Designing a minibinder against a Pseudomonas heme-binding protein

The surface that the binder covers is a patch of helices and loops on a heme-binding protein from an unclassified Pseudomonas. It offers nonpolar side chains, charged groups and exposed backbone to a minibinder of 74 residues. All structures and binding effects here come from computation, not from experiment.

Target sequence: MSRFHTLLFIGLMSLGGHSFGQVPSQTRPSLGFDAALKLATETRQACQRMGFSVAVSVVDRQALPLVLLVSDDAFAHARKTSERKARTAASRRAPTADILDANDHEQSLGVAFHAIGLTTLSGGLPVVHDNQYIGGVGVAGAPGQNALGQDFDTLCAEAGIKSIGAQWAAAKEAKE

Starting binder sequence: MSLKKYKAKGTNGKTYKVELFLNDEDPDDIIPTVVVEKGKRVYAALPNDDDDEYVLLYVDAKSGEKLNLTFKKD

This is the structural model for those sequences.
């Protein structure tokens, strides 16, 4: 039913249709403050339930800061690390755990990323809703990994993202 | 930013590869990591509890064991 209407209107819209303004612009969904606050709060609480005092940073689609939460006992440098992780996940549209970094000082991607306010450390996740990358979250202060090799910072971020009904990866496409 | 490499003694008697990302412009901007696999660094917590040594908090992935990792400051 929609295909029939679409085919009919495509003909008519072609008559009116390819002059969208001289300056291209885009409207893209981006994470808003209220969702970011809930995401950050639930992320911190998930880490607290595991016994970790963390810093949590949430950024929007353009990696602009929305929320920073710092637990009372978080270490002094956890704040900056959480901010780097959030920016990196939002910018790369991927978990920071997926970044491989050479262990050679001269070839370390981590040195380059940290110099520009990013990081190669795990604990950052992109925030995805309706297959759109709308921001990122970063968690620092839950050291180490579980037996499955999942770092605790990332597990906290997963819990927070789930609490707002979002995901951290776009679904694999079925072509239409 | 610079990267400094250390070997740290764990409270379990094992040795760990530790790397610190350091910022010459901001000495509080320290990012401590443990190298667990080629090219992968995992966050370790760094408390400020001694002038002579770093002591990192770390959970070992294989054992689930909570460790202190100790090594001397430069």
């Amino acid at each position: 039913m929609s295909r029939f209407h679409t085919l009919l209107f495509i003909g008519l819209m072609s008559l009116g249709g390819h002059s969208f303004g001289q300056v291209p612009s885009q409207t893209r969904p981006s994470l808003g403050f209220d969702a970011a606050l809930k995401l950050a709060t639930e992320t911190r609480q998930a880490c607290q339930r595991m016994g970790f005092s963390v810093a949590v940073s949430v950024v929007d689609r353009q990696a602009l800061p929305l929320v920073l939460l710092v637990s009372d006992d978080a270490f002094a440098h956890a704040r900056k690390t959480s901010e780097r992780k959030a920016r990196t996940a939002a910018s790369r549209r991927a978990p920071t755990a997926d970044i491989l970094d050479a262990n050679d000082h001269e070839q370390s991607l981590g040195v380059a990323f940290h110099a520009i306010g990013l990081t190669t450390l795990s604990g950052g996740l992109p925030v995805v809703h309706d297959n759109q990358y709308i921001g990122g979250v970063g968690v620092a202060g839950a050291p180490g990994q579980n037996a499955l090799g999942q770092d605790f910072d990332t597990l906290c971020a997963e819990a927070g993202i789930k609490s707002i009904g979002a995901q951290w990866a776009a679904a694999k496409e079925a072509k239409e | 930013m610079s990267l400094k490499k250390y070997k740290a003694k764990g409270t379990n008697g094992k040795t760990y590869k530790v790397e610190l990302f350091l910022n010459d412009e901001d000495p509080d901007d320290i990012i401590p990591t443990v190298v667990v696999e080629k090219g992968k660094r995992v966050y370790a917590a760094l408390p400020n509890d001694d002038d002579d040594e770093y002591v990192l908090l770390y959970v070992d992935a294989k054992s689930g064991e909570k460790l202190n990792l100790t090594f001397k400051k430069d």

Each design mutates the best binder so far, called the incumbent, and is compared with it. Mutated positions always belong to the binder.

Design 1. Introduced into the starting binder, V to Y at position 42 gives a lower predicted affinity. The valine, on strand 4, rests against target G144 and Q145. With tyrosine the binder cannot be placed reliably, which suggests that a large ring fits poorly so close to this loop.

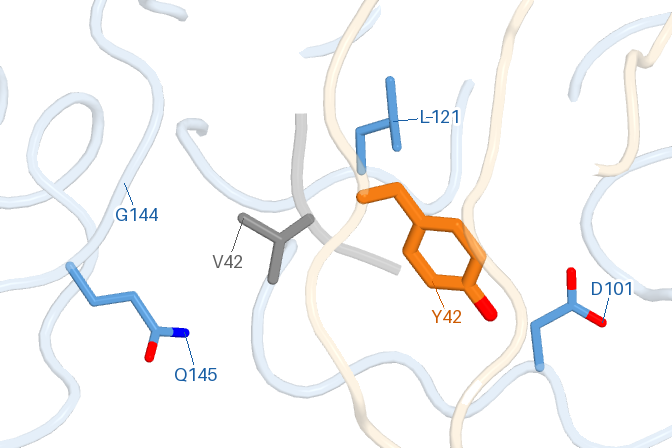
V to Y at position 42, with the old side chain gray, the new one orange, and target D101, L121, G144 and Q145 blue. Throughout, dashed lines are the polar contacts of just the one model drawn; the text counts only contacts that most of the models share.

Design 2. With the incumbent as the baseline, T to L at position 33 together with Y to T at position 58 lowers predicted affinity. Binder T33 touches target L121, and binder Y58 covers target G144. The mutant has no dependable binding geometry. Crowding at the first site or lost coverage at the second could be responsible.

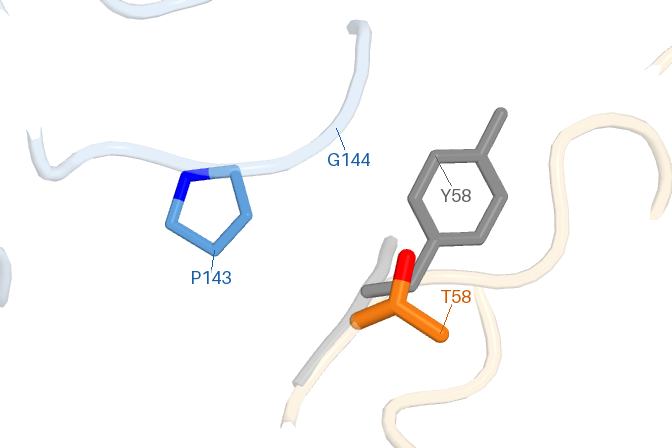
Y to T at position 58, with target P143 and G144.

Design 3. Assuming the binder acquires V to R at position 59, the complex is expected to be less stable. The valine lies against target P143 and F152 and forms a backbone hydrogen bond with target Q145. The new arrangement is uncertain, but a long, charged side chain probably suits these nonpolar rings poorly.

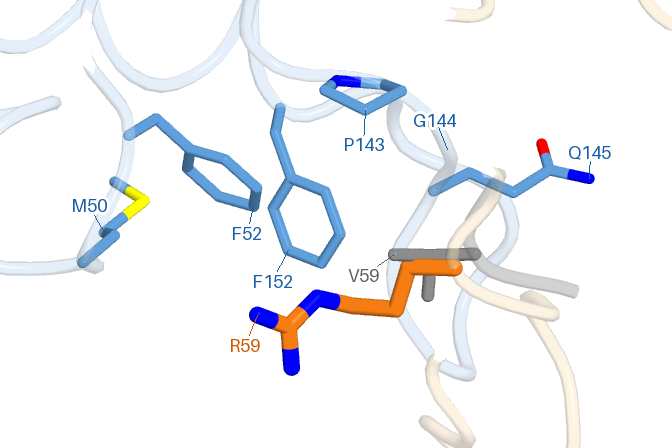
V to R at position 59, with target F52, P143, Q145 and F152.

Design 4. When F to D at position 21 is applied, modelled binding weakens. The phenylalanine reaches from strand 2 to G110, V111 and H114 on a target helix. No clear docking emerges with aspartate, which offers little nonpolar surface and whose charge is presumably costly to bury there.

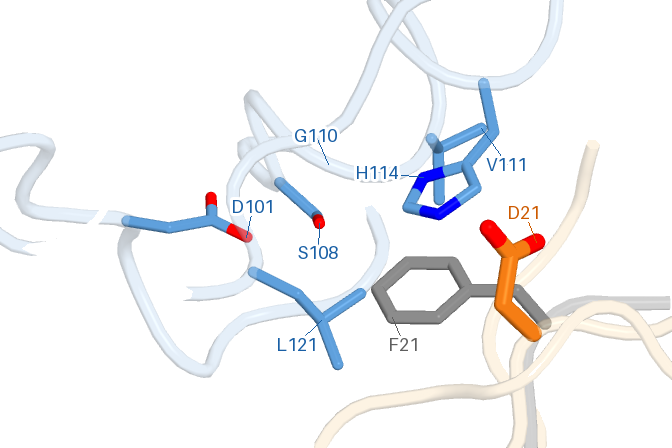
F to D at position 21, overlaid on the earlier design's pose, with target G110, V111 and H114.

Design 5. Assessed with A to Y at position 45, the binder is predicted to underperform the incumbent. The alanine, on strand 5, tucks its methyl group against target F75 and P143. The mutant's contacts are unresolved, though a shortage of room for tyrosine is a reasonable inference.

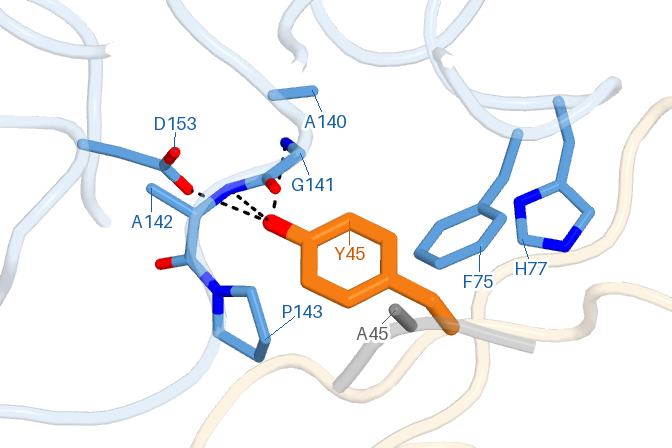
A to Y at position 45, with target F75, H77 and P143.

Design 6. Introduced together, M to Q at position 1 and A to Y at position 61 compromise computed affinity. Both sit in loops, where the methionine meets target H114 and A115 and the alanine meets target Q145. With the new complex poorly defined, added polarity at one site cannot be separated from added bulk at the other.

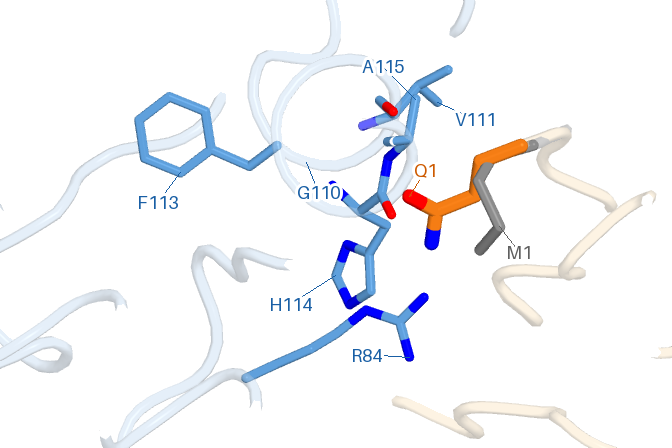
M to Q at position 1, overlaid on the earlier design's pose, with target V111, H114 and A115.

Design 7. Relative to the incumbent, K to S at position 40 lowers predicted affinity. This strand 4 lysine only grazes target Q145 and G149, yet the serine variant finds no convincing placement. Such slight contacts do not explain the result.

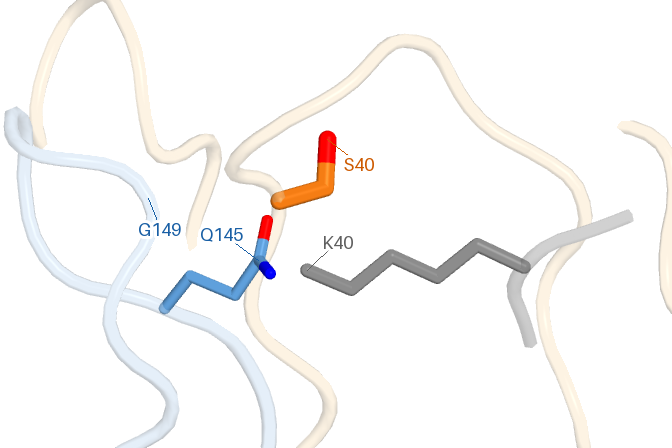
K to S at position 40, overlaid on the earlier design's pose, with target Q145 and G149.

Design 8. If the binder acquires P to S at position 32 and P to F at position 47, the modelled complex is less stable. The prolines contact target H77 and F75, respectively, and how the mutant docks is unclear. Proline restrains the backbone, so either mutation might alter local shape as well as packing. The starting binder remains the incumbent.

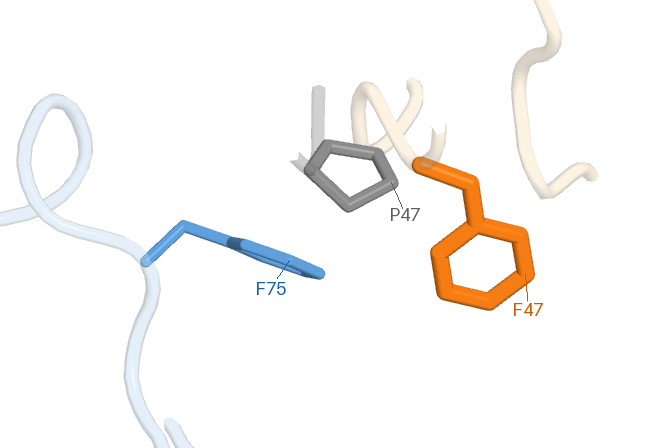
P to F at position 47, with target F75.

Design 9. When P to K at position 47 and G to Q at position 64 are applied, predicted binding strengthens greatly. Where the glycine has no steady contact, glutamine reaches from strand 7 to hydrogen bond with the backbone of target Q145 and lie against target N146 and A147. The lysine keeps only a trace of the proline's contact with target F75. Elsewhere, binder R41 gains contact with target L121, and binder V59 loses target P143. The glutamine's hold on the loop is a plausible cause, but neither mutation is tested alone. Both pass into the new incumbent.

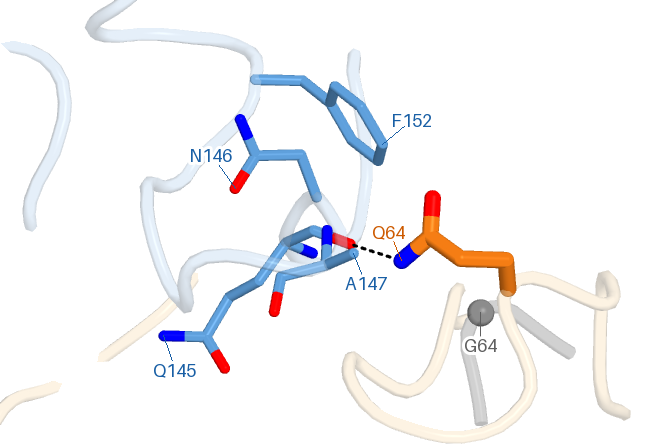
G to Q at position 64, with target Q145, N146 and A147.

Design 10. Assessed with Y to S at position 43, the binder is predicted to perform much like the incumbent. The tyrosine, on strand 4, hydrogen bonds to target H77 and presses against it and target A140 through P143. Serine retains only the backbone hydrogen bond to target G144. Binder K40 and R41 also lose their links to target D151 and S122, respectively, while binder V59 gains target F52. The ring apparently adds little net benefit despite its contacts. The incumbent keeps tyrosine.

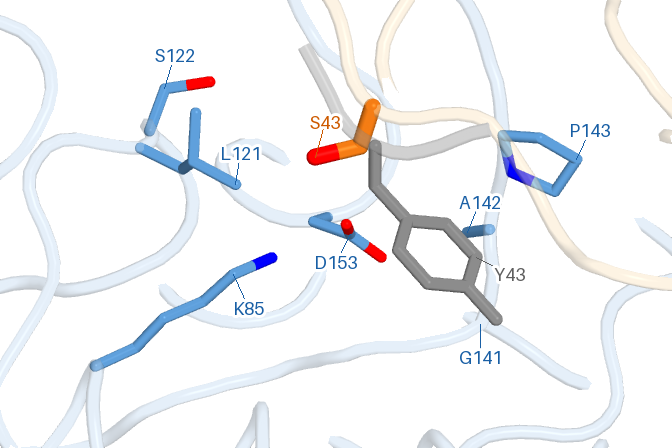
Y to S at position 43, with target S122, G141, P143 and D153.

Design 11. Introduced as a pair, D to L at position 29 and L to P at position 57 severely compromise predicted affinity. The loop aspartate touches target K80 and forms a salt bridge with target R84, while the strand 6 leucine meets target P143. No trustworthy complex results. Leucine cannot pair with a positive charge, and proline tends to disrupt strands, so either mutation or both may be at fault.

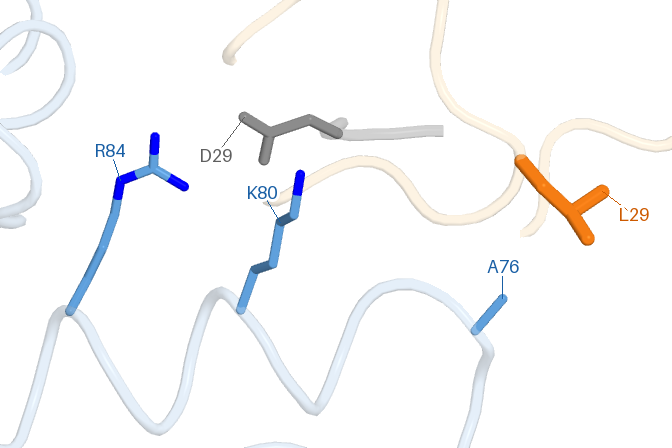
D to L at position 29, overlaid on the earlier design's pose, with target K80 and R84.

Design 12. Against the incumbent baseline, A to G at position 45 raises predicted affinity. Alanine sits against target F75 and P143, whereas glycine merely brushes these and target H77. The gains lie elsewhere: binder Y43 reaches target F75, binder K5 forms a salt bridge with target D104, and binder R41 hydrogen bonds to the backbone of target D101. Removing the methyl may let the binder settle better, consistent with the setback from tyrosine here. The glycine is carried forward.

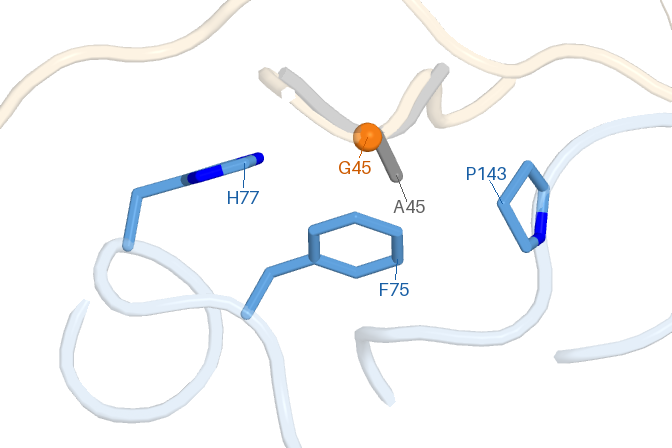
A to G at position 45, with target F75, H77 and P143.

Design 13. Assuming the binder acquires K to Y at position 40, the complex is expected to be far less stable. In this incumbent the lysine forms a salt bridge with target D151. Tyrosine substitutes a hydrogen bond and adds packing against target A97, L100 and S122, but the binder loses contacts with target D101, D104 and V111. Since serine also fares worse here, the positive charge may matter more than added surface. The lysine stays.

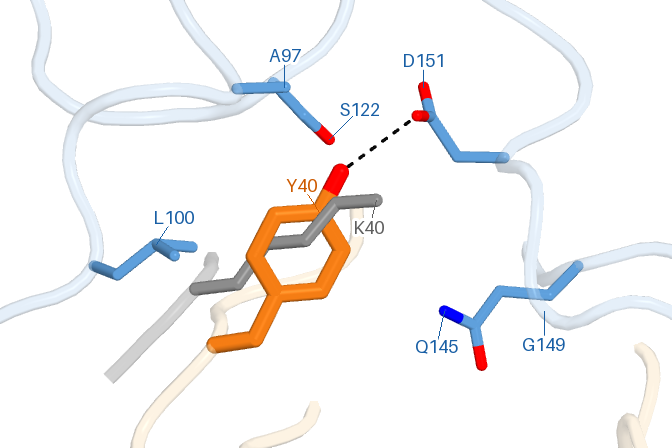
K to Y at position 40, with target A97, L100, S122 and D151.

Design 14. When A to F at position 61 is applied, computed binding weakens sharply. Alanine touches only target Q145, while phenylalanine also covers target A147, L148 and G149. Despite some gains elsewhere, binder L3 leaves target V111, binder K5 loses its salt bridge to target D104, and binder R41 loses its hydrogen bond to target D101. A large ring here may shift the whole binder, which would also fit design 6. The alanine stays.

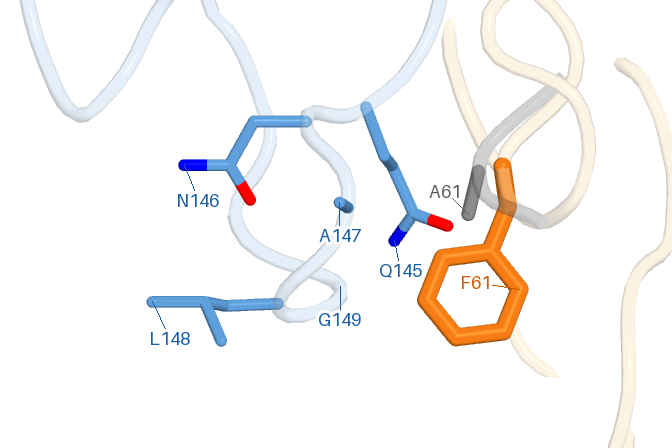
A to F at position 61, with target Q145, A147, L148 and G149.

Design 15. Assessed with Y to N at position 43, the binder is predicted to outperform the incumbent. Asparagine gives up the ring's packing and its hydrogen bond to target H77, but keeps the backbone bond to target G144. It adds hydrogen bonds to target D153 and to both the side chain and backbone of target S122. Binder K5 trades target D104 for N103, which binder E19 also bonds, and binder D29 gains a salt bridge with target K80. Binder L3 and I31 lose some packing. The amide probably reaches polar partners that serine is too short to engage, and it is kept.

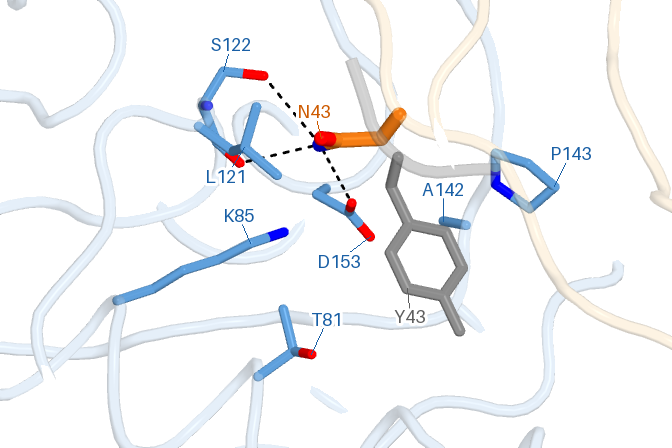
Y to N at position 43, with target S122, P143 and D153.

The best binder overall is design 15, which ranks far above the start and has a confidently predicted interface. It carries Y to N at position 43, A to G at position 45, P to K at position 47 and G to Q at position 64.

Final binder sequence: MSLKKYKAKGTNGKTYKVELFLNDEDPDDIIPTVVVEKGKRVNAGLKNDDDDEYVLLYVDAKSQEKLNLTFKKD

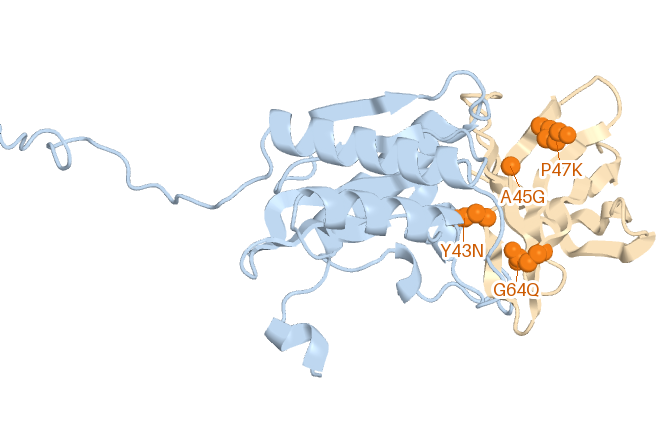
The final complex, with the target pale blue, the binder pale orange and the side chains that differ from the start as orange spheres.

Against this target, the predictions favor a binder that follows the target loop around G144 and Q145 closely, with backbone hydrogen bonds from positions 43 and 59. They favor asparagine at 43, glycine at 45 and, as a pair, lysine at 47 with glutamine at 64. Nonpolar side chains suit position 21, against the target helix bearing V111 and H114, and position 59, against target F52 and F152. Lysine is preferred at 40, and the best design keeps aspartates at 26 and 29 facing target K80 and R84, with arginine at 41 facing target D101. The predictions argue against aromatic rings at 40, 42, 45 and 61 and against charge at 21 or 59, and they show that a side chain can touch more of the target while lowering expected affinity.